# Designing a minibinder for an Undibacterium cAMP-binding protein

The target is a cAMP-binding protein from Undibacterium, possibly a single domain of it.

Target sequence: MSKFPFFKPHFSLRYEQLRSVMLFETLNKREFSTIDAMLHERDYVKDELIFDVGEDSQAIYIVLSGAVSVSRRSSGVEEEIVRFQPGGFFGELALLDNAPRSAVARAAEDCKLVVMFRADLAALAETHVVLSNKVLLQMARHLAHIVRQTAMRTGTTLHL

Starting binder sequence: MSSKDKEANRLLLDMIQVAVDYVREKERAERSGDEDSEEVKEALNKLYYRMRELMEEYYRVESQ

Folding the sequences together gives this model.
């Protein structure tokens, strides 16, 4: 038997999982390789705290496997507001305006995440501006969607 | 690296910041119980229209 896999090219599991993430879906292979080099893997067990309200955090989290629960903490009670599956990401609001975390993130099951730090994203804008613009456009679309959904929940005078 | 690409980058960052300001003002108003006040509604409308202006300018720059 050959010393190399003889049926197909080697692909990292991380590449296959990440290429479909909304933030990265418009990147070519070279651009993805640049982003991938700055990502950091983190493992969490079920119920482990990822970050809490008020923490200084400078990173976006992307779910590779498992699930993450994001909750509002009120009077010591965590109320889940959204759950992220593989390909989902969270933590972006604090990253963009340098403010403390506004929610609790906790592993809903054993999970593997990748972490993209604010400093690396800022460096990307200086060194790979086209790549940075592709990621930022997807983030802007994501946030615009959130704004529209938030406005529609009030069901009042704000129309698209 | 072209000046068009740097301008697009700046517009996207501005748009993202305005969207964050919108979400934060909404969250603040919910905590304070004043989300139905006319002052809050006007502030949110200004942010929403600013976001739309930045989106339009971004697409204009990209179409050059």
């Amino acid at each position: 038997m050959s010393k190399f896999p003889f049926f197909k090219p080697h692909f990292s599991l991380r590449y296959e999982q990440l290429r479909s993430v909304m933030l990265f879906e418009t990147l070519n292979k070279r651009e993805f390789s640049t982003i991938d080099a700055m990502l950091h893997e983190r493992d969490y067990v079920k119920d482990e705290l990822i970050f809490d309200v008020g923490e200084d955090s400078q990173a976006i989290y992307i779910v590779l496997s498992g699930a993450v629960s994001v909750s509002r903490r009120s009077s010591g009670v965590e109320e889940e507001i959204v759950r992220f599956q593989p390909g989902g990401f969270f933590g972006e609001l604090a990253l963009l305006d340098n403010a403390p975390r506004s929610a609790v993130a906790r592993a809903a099951e054993d999970c593997k995440l990748v972490v993209m730090f604010r400093a690396d994203l800022a460096a990307l804008a200086e060194t790979h501006v086209v790549l940075s613009n592709k990621v930022l456009l997807q983030m802007a679309r994501h946030l615009a969607h959130i704004v529209r959904q938030t406005a529609m929940r009030t069901g009042t005078t704000l129309h698209l | 690296m072209s000046s068009k690409d740097k301008e697009a980058n700046r517009l996207l960052l501005d748009m993202i910041q305005v969207a964050v300001d919108y979400v934060r003002e909404k969250e603040r108003a919910e905590r304070s119980g004043d989300e139905d006040s006319e002052e809050v509604k006007e502030a949110l409308n200004k942010l929403y229209y600013r976001m739309r202006e930045l989106m339009e300018e971004y697409y204009r720059v990209e179409s050059q």

None of these binders was made or tested, so every structure and binding effect is a prediction.

## Round 1

Problem: What does isoleucine in place of Met51, in the binder's second helix, do to the starting design?

Solution: The mutation is predicted to weaken binding. Methionine rests against the target's Ala144 and Val147, whereas isoleucine reaches only Val147, and binder Asn9 also loses touch with target Val129. A shorter side chain branched next to the backbone probably spans this patch less well. The starting design remains the incumbent, the best so far.

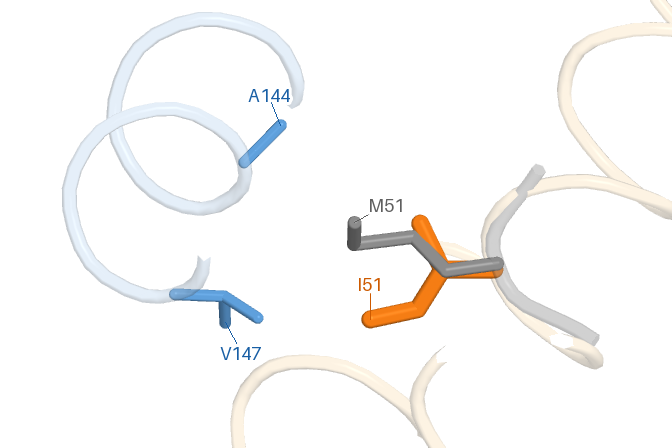
Isoleucine (orange) in place of binder Met51 (gray), with target Ala144 and Val147 in blue. The close-ups each come from a single predicted structure, whose polar contacts are dashed; the text goes by what most predictions agree on, which may be fewer bonds.

## Round 2

Problem: How does the binder fare with glutamine in place of Lys26, in its first helix?

Solution: Predicted affinity rises, and Gln26 is carried forward. Lysine lies against the target's Thr150 and Thr154. Glutamine keeps only Thr150, which binder Tyr22 now touches too. The benefit may come from shedding a long, positively charged side chain beside these uncharged threonines.

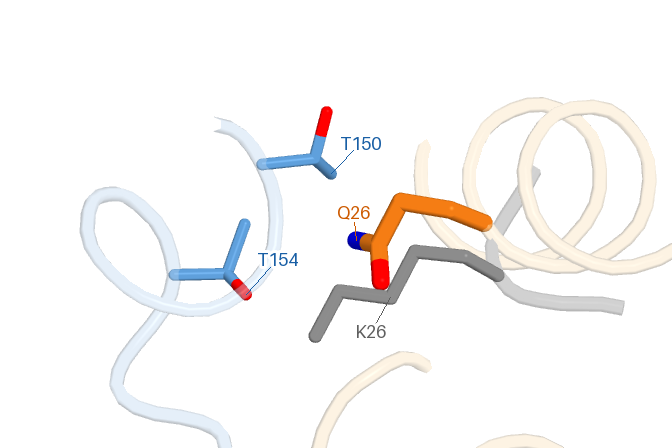
Glutamine in place of binder Lys26, with target Thr150 and Thr154.

## Round 3

Problem: What follows from valine in place of Ala19, midway along the binder's first helix?

Solution: Predicted affinity falls sharply, so alanine stays. Ala19 only grazes the target's Leu143 and Val147, and with valine the binder cannot be placed reliably. A light contact need not mean spare room: valine's extra methyl groups may hold the two helices apart.

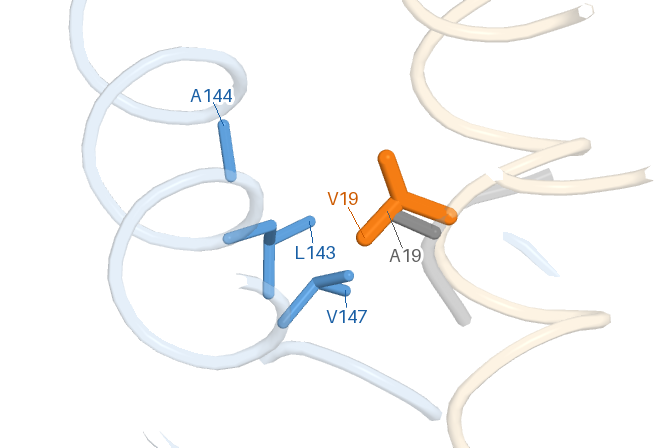
Valine in place of binder Ala19, with target Leu143, Ala144 and Val147.

## Round 4

Problem: What is the effect of glutamine in place of Tyr22, in the binder's first helix?

Solution: This is predicted to weaken binding greatly and is dropped. The tyrosine covers the target's Val147 and Thr150; without it, no dependable arrangement of the complex emerges. A flexible, polar glutamine probably cannot replace the ring's broad, largely nonpolar face.

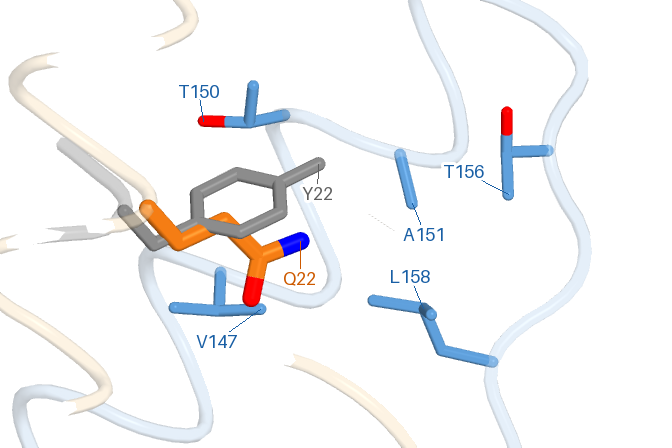
Glutamine in place of binder Tyr22, with target residues including Val147, Thr150 and Ala151.

## Round 5

Problem: How does glutamine in place of Leu13, also in the first helix, compare with the incumbent?

Solution: Predicted affinity is about the same, and the incumbent stands. Leucine sits against the target's Leu136, while glutamine just brushes Leu136 and Ala125. Since a polar residue serves about as well, this hydrophobic contact seems to contribute little.

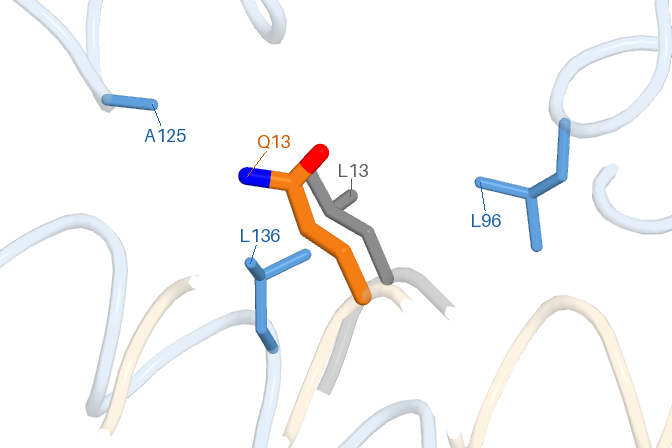
Glutamine in place of binder Leu13, with target Leu96, Ala125 and Leu136.

## Round 6

Problem: What happens with isoleucine in place of the neighboring binder residue, Leu12?

Solution: Predicted affinity is far lower, and leucine is retained. Leu12 nestles among the target's Asn133, Leu136 and Leu137, but the isoleucine variant has no well-defined position on the target. The two side chains are isomers, which suggests that this site depends on shape as well as hydrophobicity.

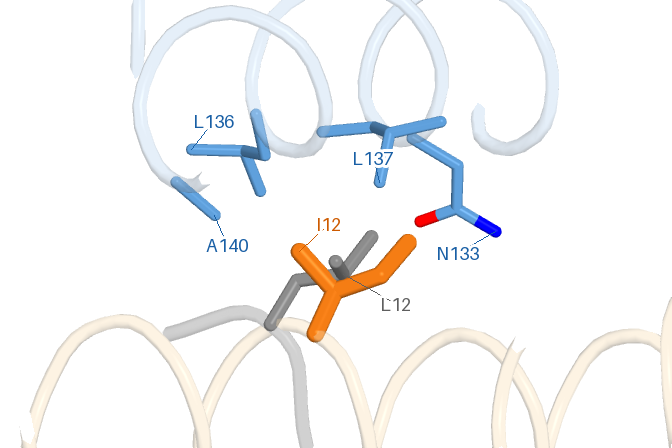
Isoleucine in place of binder Leu12, with target Asn133, Leu136, Leu137 and Ala140.

## Round 7

Problem: What does isoleucine in place of Met15, in the binder's first helix, do?

Solution: It is predicted to strengthen binding greatly, and Ile15 joins the incumbent. Both side chains meet the target's Ala140, so the contacts alone do not explain the gain. One possibility is that compact, less flexible isoleucine fits more snugly over the small alanine and gives up less freedom in doing so.

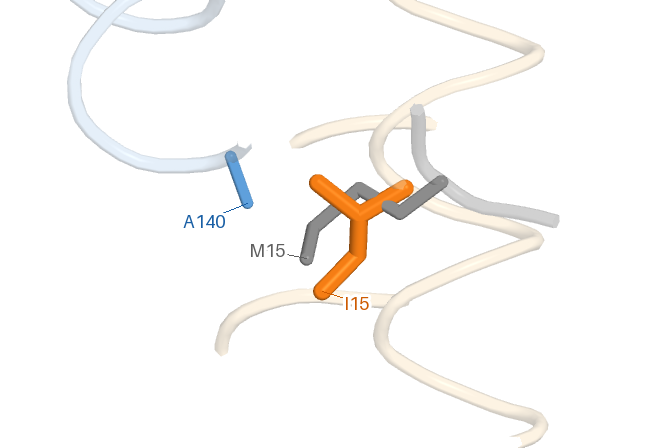
Isoleucine in place of binder Met15, with target Ala140.

## Round 8

Problem: How does the design respond to arginine in place of Lys6, near the binder's N-terminus?

Solution: Predicted affinity hardly moves, so lysine stays. Neither residue makes lasting contact with the target, and the positive charge is preserved, which probably leaves the interface much as it was.

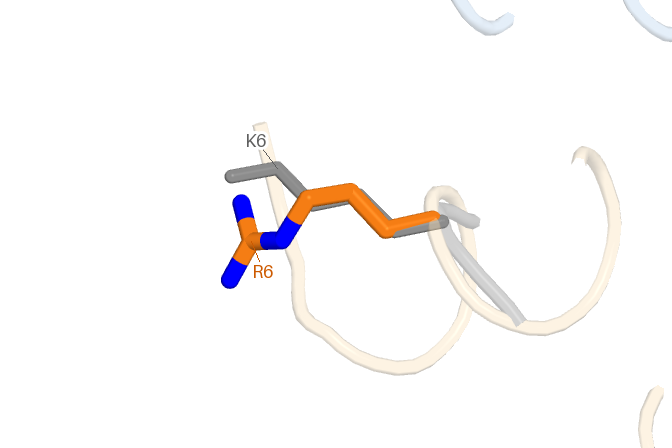
Arginine in place of binder Lys6, with no target residue close enough to be drawn.

## Round 9

Problem: What comes of phenylalanine in place of Leu13 together with methionine in place of Gln17, both in the binder's first helix?

Solution: The pair is predicted to weaken binding, and neither is kept. Phenylalanine meets the target's Leu136, as leucine does. Methionine preserves glutamine's contact with target Leu96 and adds Asp97. A nonpolar side chain beside that carboxylate could be unfavorable, or the ring could fit awkwardly, but this round cannot separate the two.

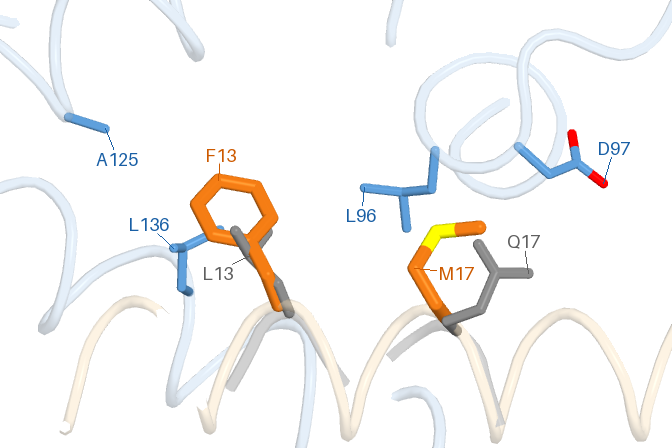
Phenylalanine in place of binder Leu13 and methionine in place of Gln17, with target Leu96, Asp97, Ala125 and Leu136.

## Round 10

Problem: How does the binder do with valine in place of Leu12 and leucine in place of Met51, one in each helix?

Solution: Predicted affinity drops steeply, and the incumbent is unchanged. Leu12 normally touches the target's Asn133, Leu136 and Leu137, and Met51 its Ala144 and Val147; the double mutant yields no trustworthy complex. Valine branches next to the backbone, like the isoleucine of round 6, making position 12 a suspect, though it is not isolated here.

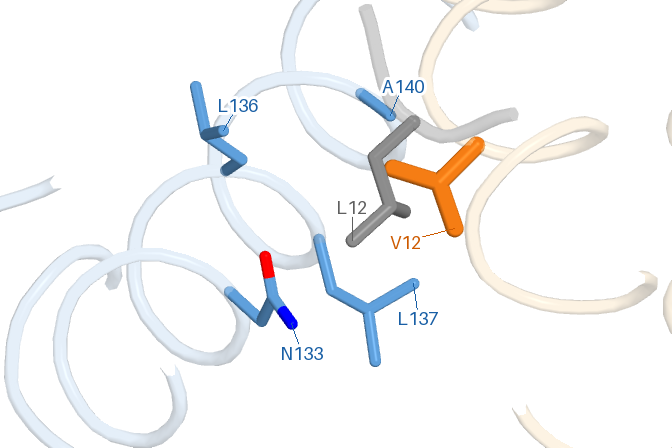
Valine in place of binder Leu12, with target Asn133, Leu136, Leu137 and Ala140.

## Round 11

Problem: What results from phenylalanine in place of Leu12 along with tryptophan in place of Tyr58, in the binder's second helix?

Solution: Together they are predicted to weaken binding severely, and both are discarded. The original residues share the target's Leu137, and with both enlarged, the binder's placement becomes uncertain. Crowding is plausible, though either mutation could be responsible.

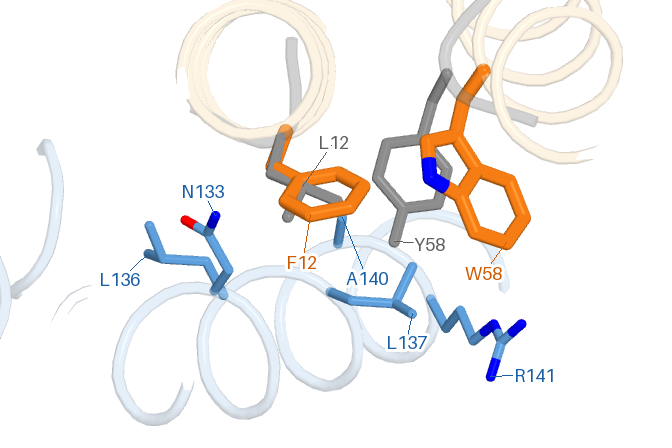
Phenylalanine in place of binder Leu12 and tryptophan in place of Tyr58, with target residues including Asn133, Leu136 and Leu137.

## Round 12

Problem: What is the effect of tryptophan in place of Tyr22 plus leucine in place of Arg52, in the binder's second helix?

Solution: Predicted affinity is lower, so the incumbent holds. Tryptophan keeps the target's Val147 and Thr150 and adds Ala151, while leucine gives up arginine's faint contact with target Leu160. Elsewhere, binder Gln17 parts from target Leu96, and binder Val20 from target Leu93. The larger ring may shift the first helix, although the change at position 52 could also matter.

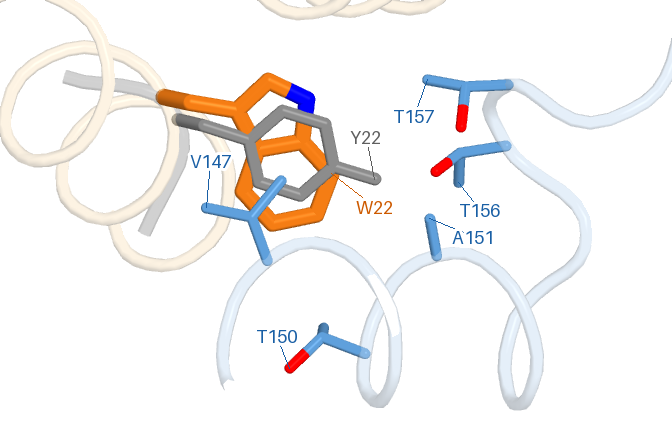
Tryptophan in place of binder Tyr22, with target residues including Val147, Thr150 and Ala151.

## Round 13

Problem: What happens with glutamine in place of Asn9 and aspartate in place of Glu27, toward opposite ends of the binder's first helix?

Solution: Predicted affinity is higher, and both mutations enter the incumbent. Asn9 touches the target's Val129 and hydrogen-bonds to Asn133; the longer glutamine bonds instead to the backbone of target Ala125. Asp27 forms a salt bridge with target Arg72, where glutamate has no stable partner.

Binder Arg24 also gains a hydrogen bond to the backbone of target Pro100, and binder Arg31 settles against Arg72. These polar links may secure both ends of the helix, but neither mutation can be credited alone.

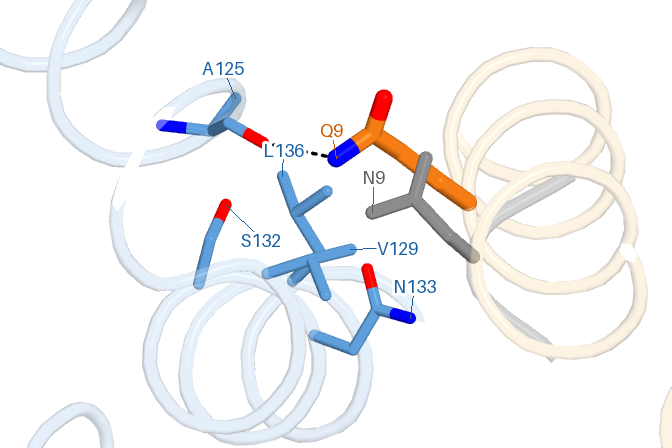
Glutamine in place of binder Asn9, with target residues including Ala125, Val129 and Asn133.

## Round 14

Problem: What does leucine in place of binder Met51 do on its own?

Solution: Predicted affinity is essentially level, and methionine stays. Leucine keeps both of the target's Ala144 and Val147, although binder Met55 loses Ala144. Branching farther from the backbone than isoleucine, leucine seems able to span the patch. This points to Val12 as the main cause in round 10, though the incumbent has changed since.

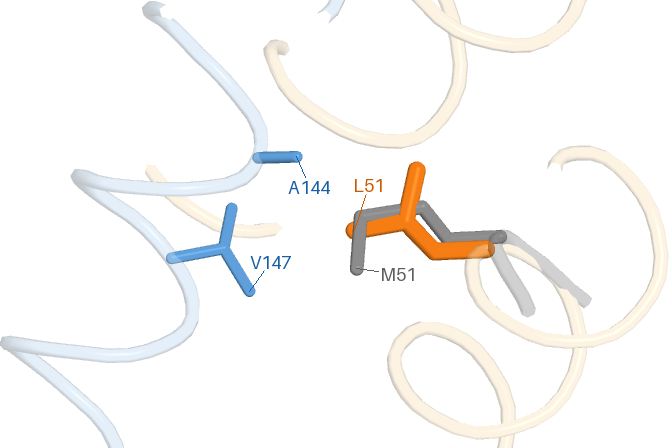
Leucine in place of binder Met51, with target Ala144 and Val147.

## Round 15

Problem: How does the binder fare with serine in place of Met1, in its N-terminal loop, and alanine in place of Gln26?

Solution: There is little change in predicted affinity, and neither is adopted. Serine loses methionine's contacts with the target's Glu126 and Val129, alanine only skims target Thr150, and binder Ile16 gains target Leu136. Unless the effects cancel, neither original side chain is essential, consistent with round 2 owing its gain to the removal of lysine.

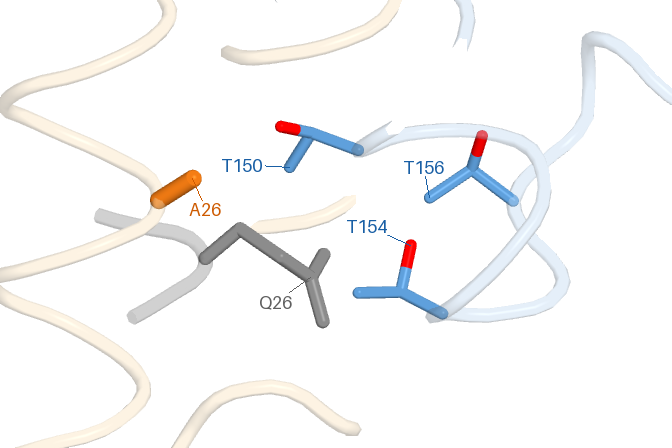
Alanine in place of binder Gln26, with target Thr150, Thr154 and Thr156.

## Round 16

Problem: What follows from glycine in place of Arg31, in the binder's first helix, and tryptophan in place of Tyr48, in its second?

Solution: A large fall in predicted affinity leaves the incumbent in place. Glycine loses the contact with the target's Arg72, along with the close approach of like charges. Tryptophan keeps target Val147 and Leu158 but loses Arg148 and Ala151.

The first helix's contacts also shift. Binder Gln9 gains target Ser132 and Asn133, and Ile16 gains target Leu136, while binder Asp5, Gln17 and Arg24 let go of target Val129, Leu96 and Pro100, respectively. Glycine may loosen the helix, tryptophan may fit poorly, or both.

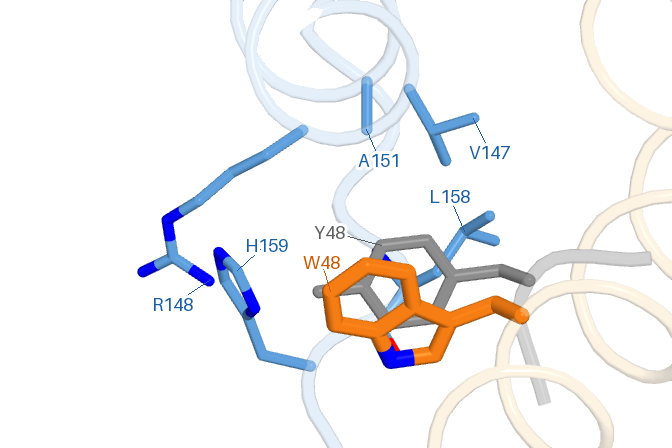
Tryptophan in place of binder Tyr48, with target residues including Val147, Arg148, Ala151 and Leu158.

## Round 17

Problem: What is the effect of tyrosine in place of Asn45, in the binder's second helix?

Solution: Predicted affinity stays about level, so asparagine remains. Both residues touch Leu160 at the end of the target chain, and a new hydrogen bond from binder Tyr59 to target Arg141 brings no evident benefit. The target's terminal loop may be too mobile to reward a larger side chain.

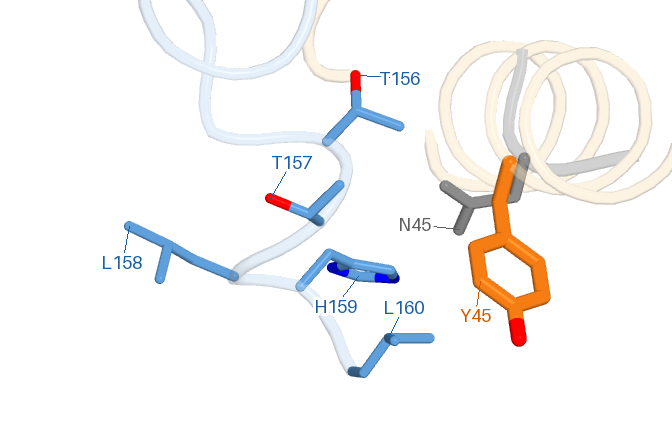
Tyrosine in place of binder Asn45, with target residues Thr156 through Leu160.

## Round 18

Problem: How does leucine in place of binder Asn45 compare?

Solution: The incumbent stays, as predicted affinity is much the same. Leucine has no persistent contact with the target, so asparagine's contact with target Leu160 appears dispensable.

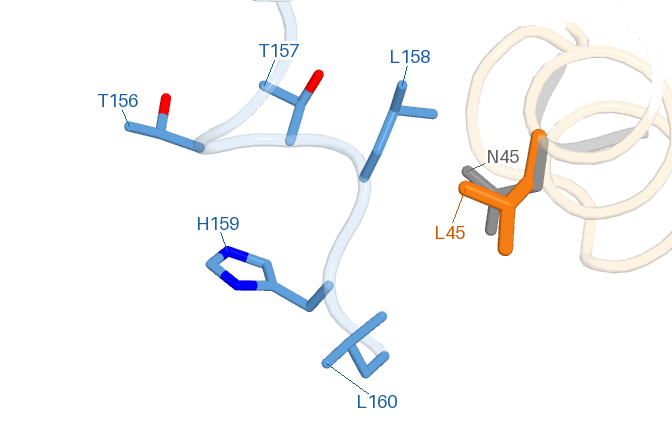
Leucine in place of binder Asn45, with target residues Thr156 through Leu160.

## Round 19

Problem: What comes of alanine in place of binder Arg31 combined with leucine in place of Asn45?

Solution: Predicted affinity shows no clear change, and neither mutation is kept. Alanine makes only glancing contact with the target's Arg72, and this time leucine does reach target Leu160. Since Leu45 alone is neutral, Arg31 seems replaceable, perhaps because lost packing offsets relieved repulsion. Losing its side chain is therefore unlikely to explain round 16 by itself.

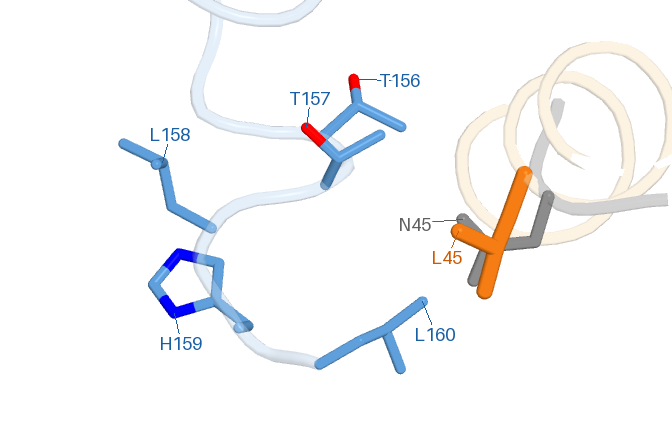
Leucine in place of binder Asn45, with target residues Thr156 through Leu160.

## The final design

The best design is the incumbent from round 13, carrying Gln9, Ile15, Gln26 and Asp27. Its predicted affinity is far higher than the starting design's, and its interface is modelled with confidence.

Final binder sequence: MSSKDKEAQRLLLDIIQVAVDYVREQDRAERSGDEDSEEVKEALNKLYYRMRELMEEYYRVESQ

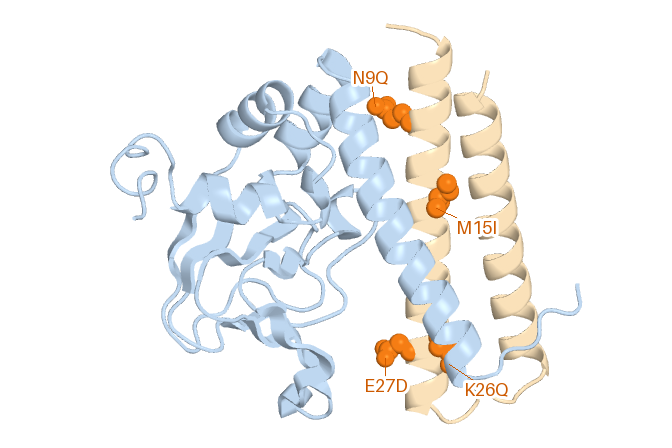
The final complex, with the target pale blue, the binder pale orange and the side chains that differ from the start as orange spheres.

## What this target wants

The predictions favor closely fitted hydrophobic side chains along the target helix from Asn133 to Ala151. On the binder, that means leucine at 12 against target Leu136 and Leu137, isoleucine at 15 over Ala140, a small alanine at 19 beside Leu143, and tyrosine at 22 on Val147 and Thr150. Methionine or leucine suits position 51. Binder Ile16 and Val20, never varied, extend the packing to target Leu96, while Tyr48 and Tyr58 support it from the second helix.

Around this core, the predictions favor an uncharged residue at binder position 26 and, as a pair, Gln9 and Asp27, which reach the target's Ala125 backbone and Arg72. Binder positions 6 and 45 look tolerant, and 13 accepts glutamine.

They disfavor branching next to the backbone at binder positions 12, 19 and 51, despite its benefit at 15, and glutamine at 22. Larger rings at 12, 13, 22, 48 and 58, and glycine at 31, call for caution, although each appears only alongside another mutation.